Edits to a minibinder against a YpoC-like protein

Target, a YpoC-like domain-containing protein from Bacillales, possibly a single domain of it: MPIDGKRFDKEALSPYFTDWETKRETIEALYAQKDKRAAEKMRDAVEMYERLLELGGVETDVRSGREVYRLSPLNGDERLEFVKAKLTSHYAYVQLDALFGEMKKKAARLAVRLK

Starting binder, 68 residues: SEEEQLRRLLRFFRRVFRRFRRIMKAKGLYDPEARKEIREGAFKIVQRRNPGVSPEVMERLKRLVANV

The predicted pose of the binder on its target:
Amino acid sequence: MPIDGKRFDKEALSPYFTDWETKRETIEALYAQKDKRAAEKMRDAVEMYERLLELGGVETDVRSGREVYRLSPLNGDERLEFVKAKLTSHYAYVQLDALFGEMKKKAARLAVRLK
Amino acid sequence: SEEEQLRRLLRFFRRVFRRFRRIMKAKGLYDPEARKEIREGAFKIVQRRNPGVSPEVMERLKRLVANV
């Protein structure tokens, strides 16, 4: 059991994940229509994802000794960088959706670990 | 040397590229357009992560990976 005493409230994150599920339907439709507004909606979603990273807090990664976001998926920073670099591409949406899904699962695991 | 730097960048590029390819394949979305978008995104990531690398070396990398 970690000694640092940190706490984690998974329920506080639930509205953000629900909001993503709503937003993703709109974004999929916009990409399917080749509508340039998809990129704007994706940028908003990236901001929400980044807020979730902050709300999850940080921990020390035992392998690197570096501070990392507790909710960040594996290789999450490079993957988010791809999303930001390709906002006009449906493939950026595929990546961001994967990141949100992995974050949600990680939040559930973290809540169990820290009880 | 410049050659060692280029080899390091190419290894980094391949690692990033393979990660994104794996994700697209798992979703059944890996086609020539996906490949092109992943190649371009991976290159931008390598470029951003290596700001001290000269534009000349980055252009060499871009040519080396043009058909990945």

The site is a mostly helical surface of the target, with acidic Glu78 and Glu81 at one end, Phe82 in the middle, and Tyr91 and Val94 at the other end. Target Arg79 and the loop residues Asn75, Lys86 and Ser89 line its sides. The binder covers it with helix 1, helix 2 and the loop between them. All structures and outcomes here are computed, and none has been tested by experiment.

(1) Phe20Val/Glu37Asp/Gly41Val alters both binder helices. Phe20 rests on target Arg79, Phe82 and Gln95. Glu37 forms a salt bridge with target Lys86 and touches Ser89 and Tyr91, while Gly41 grazes Phe82 and Lys86. With these edits, predicted binding to the target weakens sharply. No reliable pose emerges. A lost ring, a shortened acid and added bulk at the glycine could each contribute.

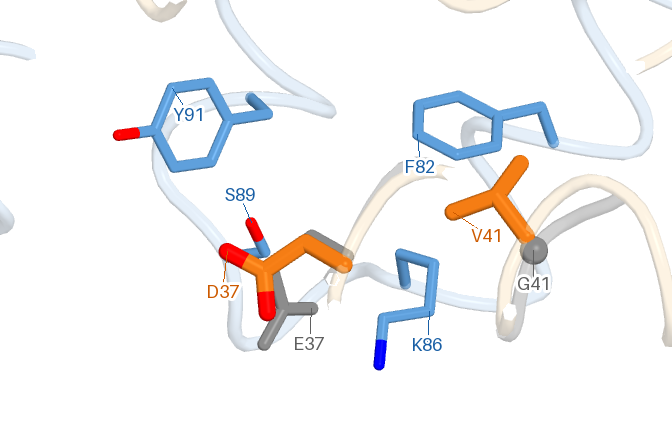
Glu37Asp and Gly41Val overlaid on the earlier pose near target Phe82, Lys86, Ser89 and Tyr91, with old side chains gray, new ones orange and target residues blue. Dashes in these pictures mark polar contacts in a single prediction; the text goes by what most predictions agree on, which may be fewer bonds.

(2) Arg49Asp replaces a helix 2 arginine that forms salt bridges with target Asp77, Glu78 and Glu81. The mutant is predicted to associate less readily than the current lead, still the starting design. Its placement is uncertain, plausibly because the aspartate puts a negative charge against an acidic patch.

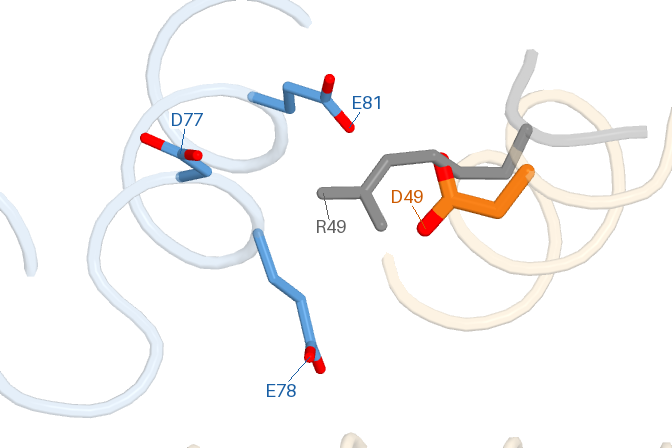
Arg49Asp with target Asp77, Glu78 and Glu81.

(3) Phe12Leu changes a helix 1 residue that only brushes target Glu78. The modelled complex is much more stable, and this mutant becomes the current lead. Leu12 has no consistent target contact, but binder Val16 and Phe20 now lie against Glu78, while Arg49 loses its bridge to Asp77. The benefit is probably indirect, with the smaller side chain letting helix 1 settle against the target.

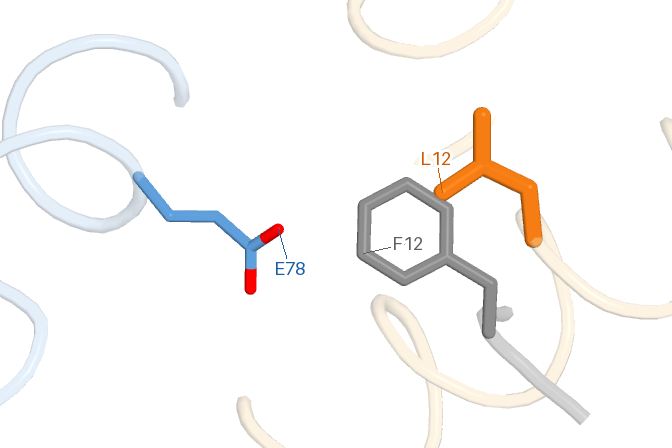
Phe12Leu with target Glu78.

(4) Ile23Val removes a methyl group from a helix 1 residue that leans on target Arg79. Set against the current lead, the mutant is a far weaker predicted binder. It has no dependable pose. Reduced packing against Arg79 may matter in this background, but the contacts do not explain so large an effect.

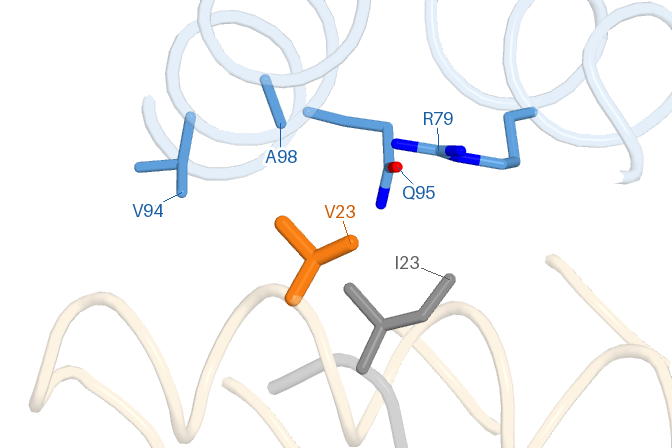
Ile23Val with target Arg79, Val94, Gln95 and Ala98.

(5) Glu37Tyr replaces the acid that pairs with target Lys86, hydrogen-bonds to Ser89 and touches Tyr91. With the tyrosine in place, the binder is predicted to fall well short of the current lead. The ring lies against target Phe82, Lys86, Tyr91 and Ala92, but the salt bridge and hydrogen bond are gone, and binder Val16 and Phe20 leave Glu78. New contacts, including salt bridges elsewhere, apparently do not make up for these losses.

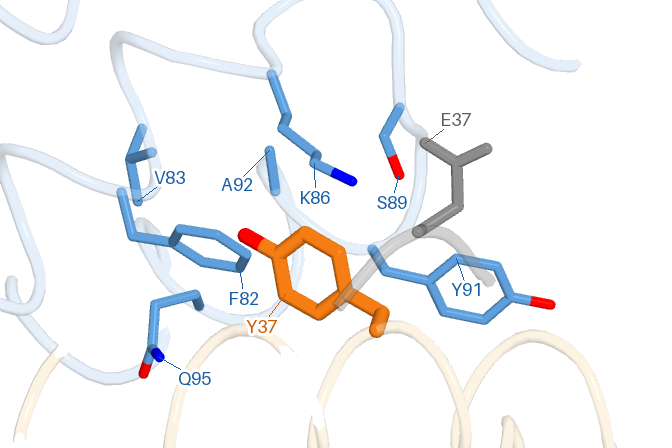
Glu37Tyr with target Phe82, Lys86, Ser89, Tyr91 and Ala92.

(6) Leu29Ala trims a binder loop residue that sits on target Val94. Predicted binding stays about the same, and the edit is not kept at this point. Alanine still reaches Val94, suggesting that the longer side chain is dispensable. Binder Lys27 gains contact with target Asp97 and Ala98, while Lys44 loses Ala85.

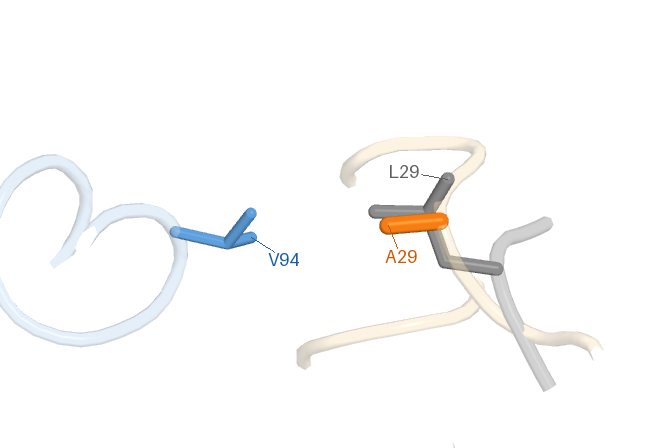
Leu29Ala with target Val94.

(7) Arg49His replaces the arginine that, in the current lead, bridges target Glu78 and Glu81. The mutant is expected to associate far less readily. It cannot be placed with confidence. Histidine is shorter and mostly neutral, so this result and that of Arg49Asp both suggest a need for a long, positive side chain.

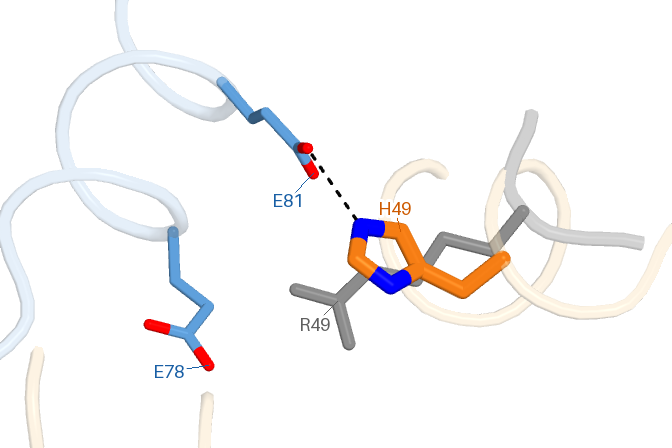
Arg49His with target Glu78 and Glu81.

(8) Phe20Tyr/Ile23Val/Leu29Ala edits helix 1 and the loop. Phe20 contacts target Glu78, Arg79, Phe82 and Gln95, Ile23 contacts Arg79, and Leu29 contacts Val94. The computed complex is more stable, and all three edits pass into the current lead. Tyr20 gives up Gln95 but hydrogen-bonds to the backbone of Glu78. Val23 touches Arg79 and Gln95, Ala29 keeps Val94, and binder Lys27 reaches target Asp97 and Ala98. The new hydrogen bond may help, but no mutant tests Phe20Tyr alone. Ile23Val is strongly unfavorable by itself, so its effect seems to depend on the accompanying edits.

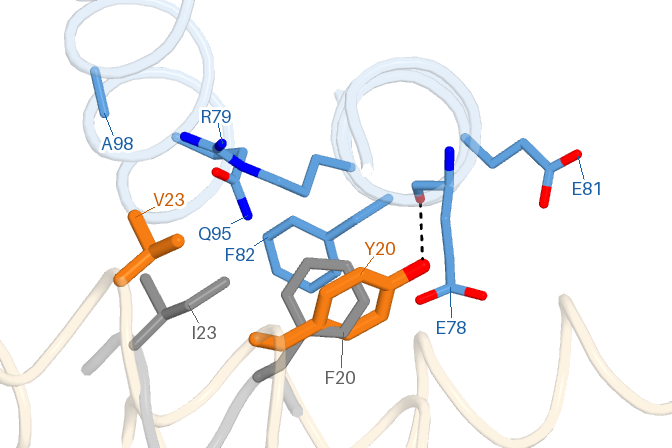
Phe20Tyr and Ile23Val with target Glu78, Arg79, Phe82 and Gln95.

(9) Arg48His replaces a helix 2 arginine that forms a salt bridge with target Glu81. The mutant is a roughly equivalent predicted binder and is not carried forward. His48 makes no lasting contact with the target. The bridge appears expendable, perhaps because binder Arg49 also pairs with Glu81.

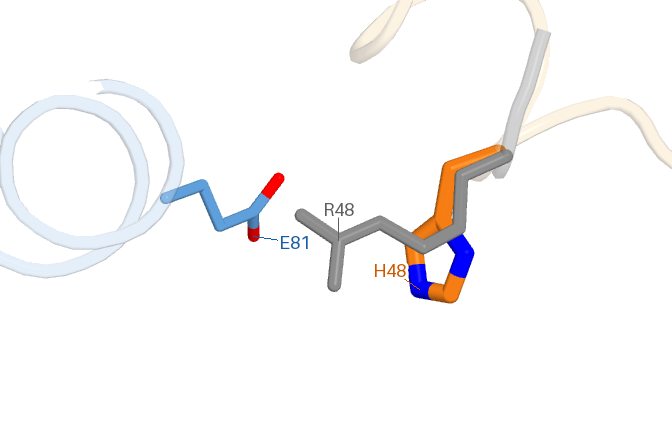
Arg48His with target Glu81.

(10) Ala34Gln/Arg48Lys/Arg49Gly changes three helix 2 residues. Ala34 sits against target Tyr91, Arg48 pairs with Glu81, and Arg49 pairs with Glu78 and Glu81. The binder is predicted to underperform the current lead by a wide margin. Its pose is unresolved. Losing Arg49 is a plausible cause, given the single edits there, though the larger residue at 34 may also interfere.

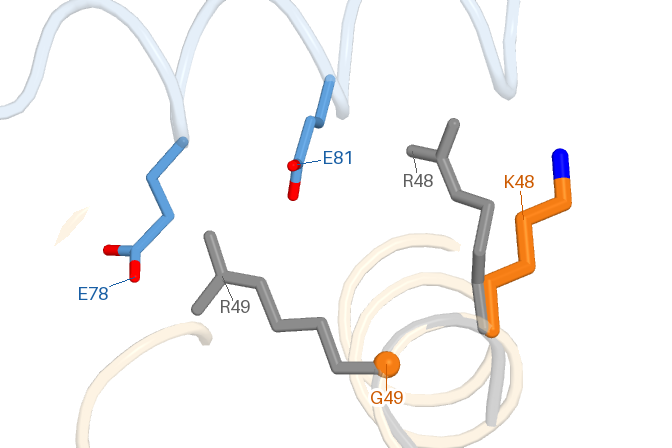
Arg48Lys and Arg49Gly overlaid on the earlier pose near target Glu78 and Glu81.

(11) Met24Ser/Glu37Leu/Ile45Glu alters both helices. Met24 lies on target Tyr91, Val94 and Gln95, Glu37 bridges to Lys86 beside Ser89 and Tyr91, and Ile45 touches Glu81. When these edits are applied, modelled binding weakens greatly. No trustworthy pose results. The mutant sheds nonpolar surface at 24, loses the charge at 37 and brings an acid near target Glu81, and these effects cannot be separated.

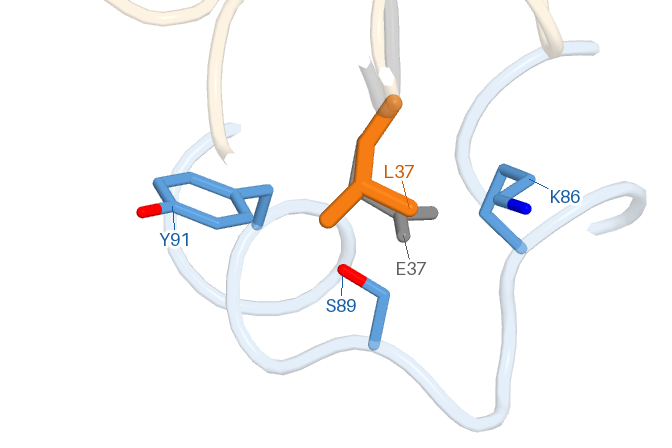
Glu37Leu overlaid on the earlier pose near target Lys86, Ser89 and Tyr91.

(12) Gly41Ile adds a branched side chain where helix 2 lightly touches target Phe82 and Lys86. The mutant is predicted to associate much less readily than the current lead. No convincing pose is found. Glycine probably lets the helix pass close to the target, so its sparse contacts need not signal an empty pocket.

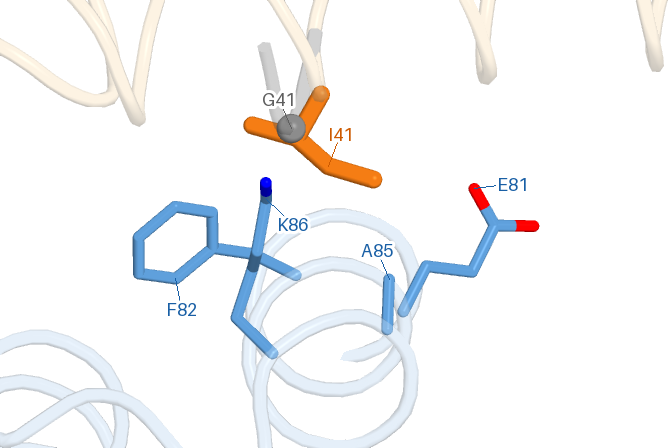
Gly41Ile with target Glu81, Phe82, Ala85 and Lys86.

(13) Tyr20Met/Asp31Phe/Glu33Met replaces the tyrosine bonded to the backbone of target Glu78, along with two acids at target Tyr91: Asp31 hydrogen-bonds to it and Glu33 lies against it. The predicted complex is about as stable as before, and the current lead stands. Met20 still covers Glu78, Arg79 and Phe82, while Phe31 and Met33 only skim Tyr91. Binder Lys44 and Ile45 regain target Ala85 and Phe82, respectively. Neither hydrogen bond seems essential, although gains and losses may cancel.

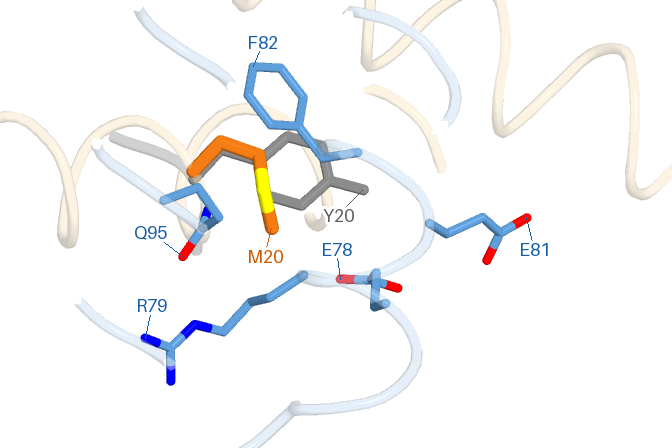
Tyr20Met with target Glu78, Arg79 and Phe82.

(14) Glu37His replaces the glutamate that pairs with target Lys86 and contacts Ser89 and Tyr91. Against the current lead, the mutant is a much weaker binder in the prediction. Its position on the target is poorly defined. Every replacement tried at 37 removes the negative charge or shortens its reach, which points to the Lys86 salt bridge as important.

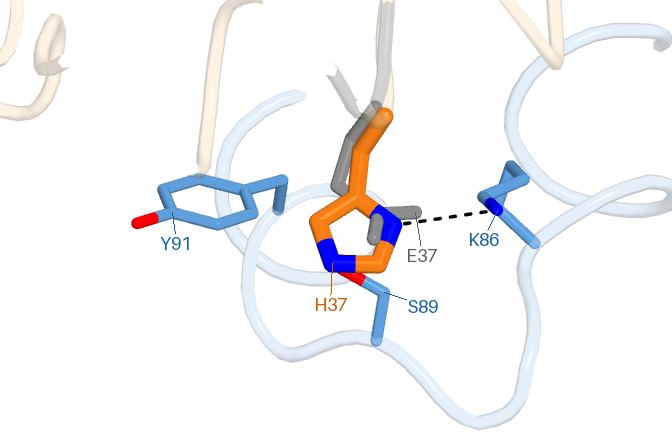
Glu37His with target Lys86, Ser89 and Tyr91.

(15) Val16Lys/Ala34Val/Gly41Met enlarges three binder residues. Val16 touches target Glu78, Ala34 touches Tyr91, and Gly41 passes close to Phe82 and Lys86. With these in place, the binder is expected to trail the current lead badly. It has no reliable pose. Crowding at 41 would fit the Gly41Ile result, but either of the other edits could contribute.

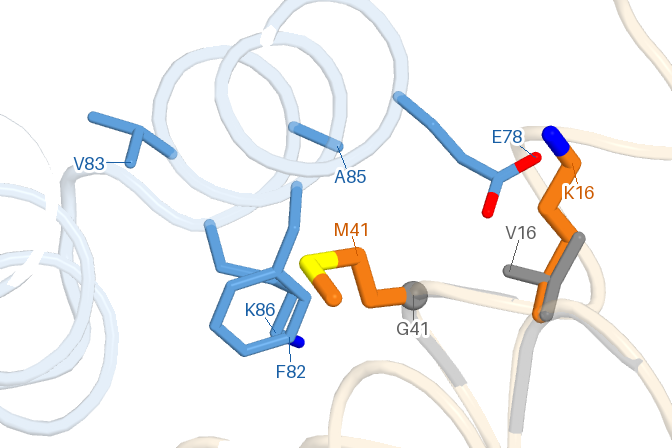
Val16Lys and Gly41Met overlaid on the earlier pose near target Glu78, Phe82, Ala85 and Lys86.

(16) Ala34Leu enlarges the helix 2 residue that rests on target Tyr91. Predicted binding weakens markedly. Leu34 still touches Tyr91 and binder Arg19 gains packing against target Glu78. However, Val16 leaves Glu78, Tyr20 loses its hydrogen bond there, and Val23 leaves Gln95. The extra bulk likely shifts the binder and loosens helix 1, consistent with the poor results of the mutants carrying glutamine or valine at 34.

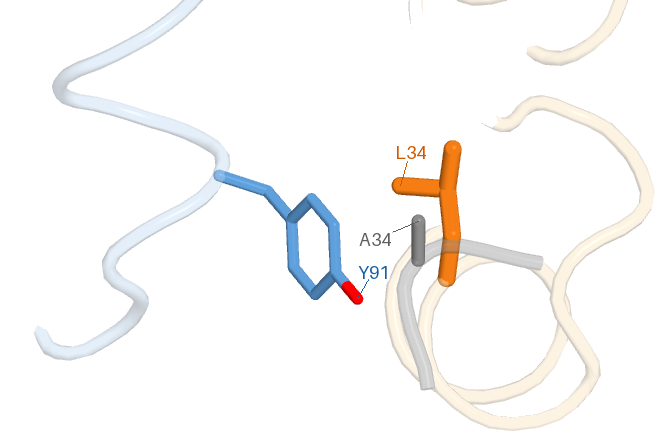
Ala34Leu with target Tyr91.

(17) Val16Leu lengthens a helix 1 residue lying against target Glu78. The complex is predicted to be more stable, and the mutant becomes the current lead. Leu16 keeps that contact, binder Arg15 gains a salt bridge to Glu78, and Arg49 lies against it too, while Lys27 loses its bridge to target Asp97. Leucine favors helices more than valine does and may fit better along the nonpolar stem of Glu78.

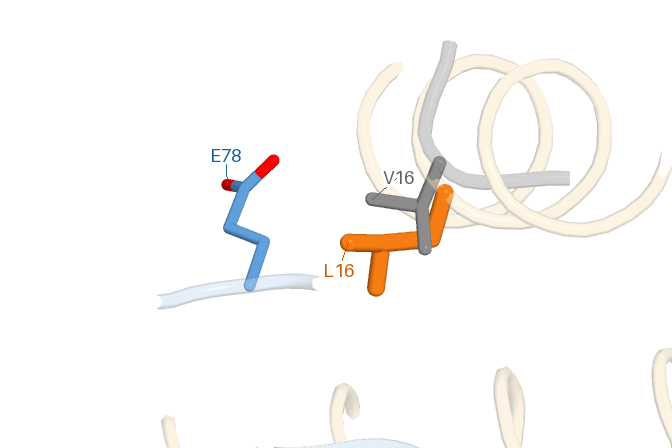
Val16Leu with target Glu78.

(18) Arg15His/Arg19Thr/Met24Trp changes helix 1. Both arginines form salt bridges with target Glu78, Arg19 also hydrogen-bonds to Asn75, and Met24 contacts Tyr91, Val94 and Gln95. The mutant is a weaker predicted binder and is not kept. His15 hydrogen-bonds to Glu78, Thr19 touches Asn75 and Arg79, and Trp24 adds Phe82 to the methionine's contacts. Binder Val23 moves from target Arg79 and Gln95 to Ala98, and Ala29 leaves Val94. The lost salt bridges, displacement by the bulky tryptophan, or both may be responsible.

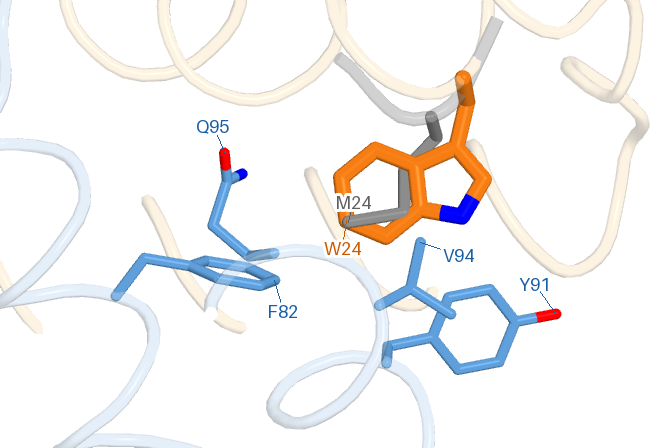
Met24Trp with target Phe82, Tyr91, Val94 and Gln95.

The best design overall is mutant 17, which carries Phe12Leu/Val16Leu/Phe20Tyr/Ile23Val/Leu29Ala. Its interface is modelled with confidence, and it is predicted to bind far better than the starting design.

Final binder: SEEEQLRRLLRLFRRLFRRYRRVMKAKGAYDPEARKEIREGAFKIVQRRNPGVSPEVMERLKRLVANV

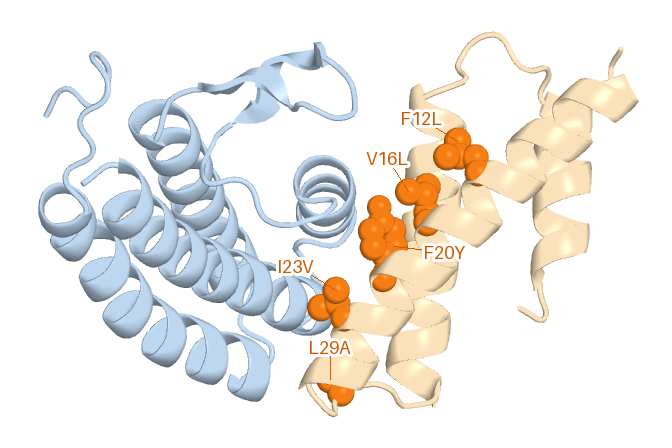
The final complex, with the target pale blue, the binder pale orange and side chains that differ from the start shown as orange spheres.

The predictions favor a binder that matches the target's charges on either side of a close-fitting nonpolar center. Target Glu78 and Glu81 call for long, positive side chains, most clearly arginine at binder position 49 and possibly at 15 and 19, while Arg48 is replaceable by histidine. Target Lys86 is best met by glutamate at 37.

On helix 1, the predictions favor leucine at 12 and 16 and a large, largely nonpolar residue at 20 to cover target Glu78, Arg79 and Phe82. Methionine at 24 serves against target Tyr91 and Val94, though it is never edited alone. Valine at 23 is supported only together with Tyr20 and Ala29. Positions 29, 31 and 33 appear more forgiving.

Helix 2 should stay small where it approaches the target, with alanine at 34 against Tyr91 and glycine at 41 beside Phe82 and Lys86. The changes to avoid, on these predictions, are added bulk at 34 or 41, loss of the positive charge at 49, and trading Glu37 for a ring, even one that touches more of the target.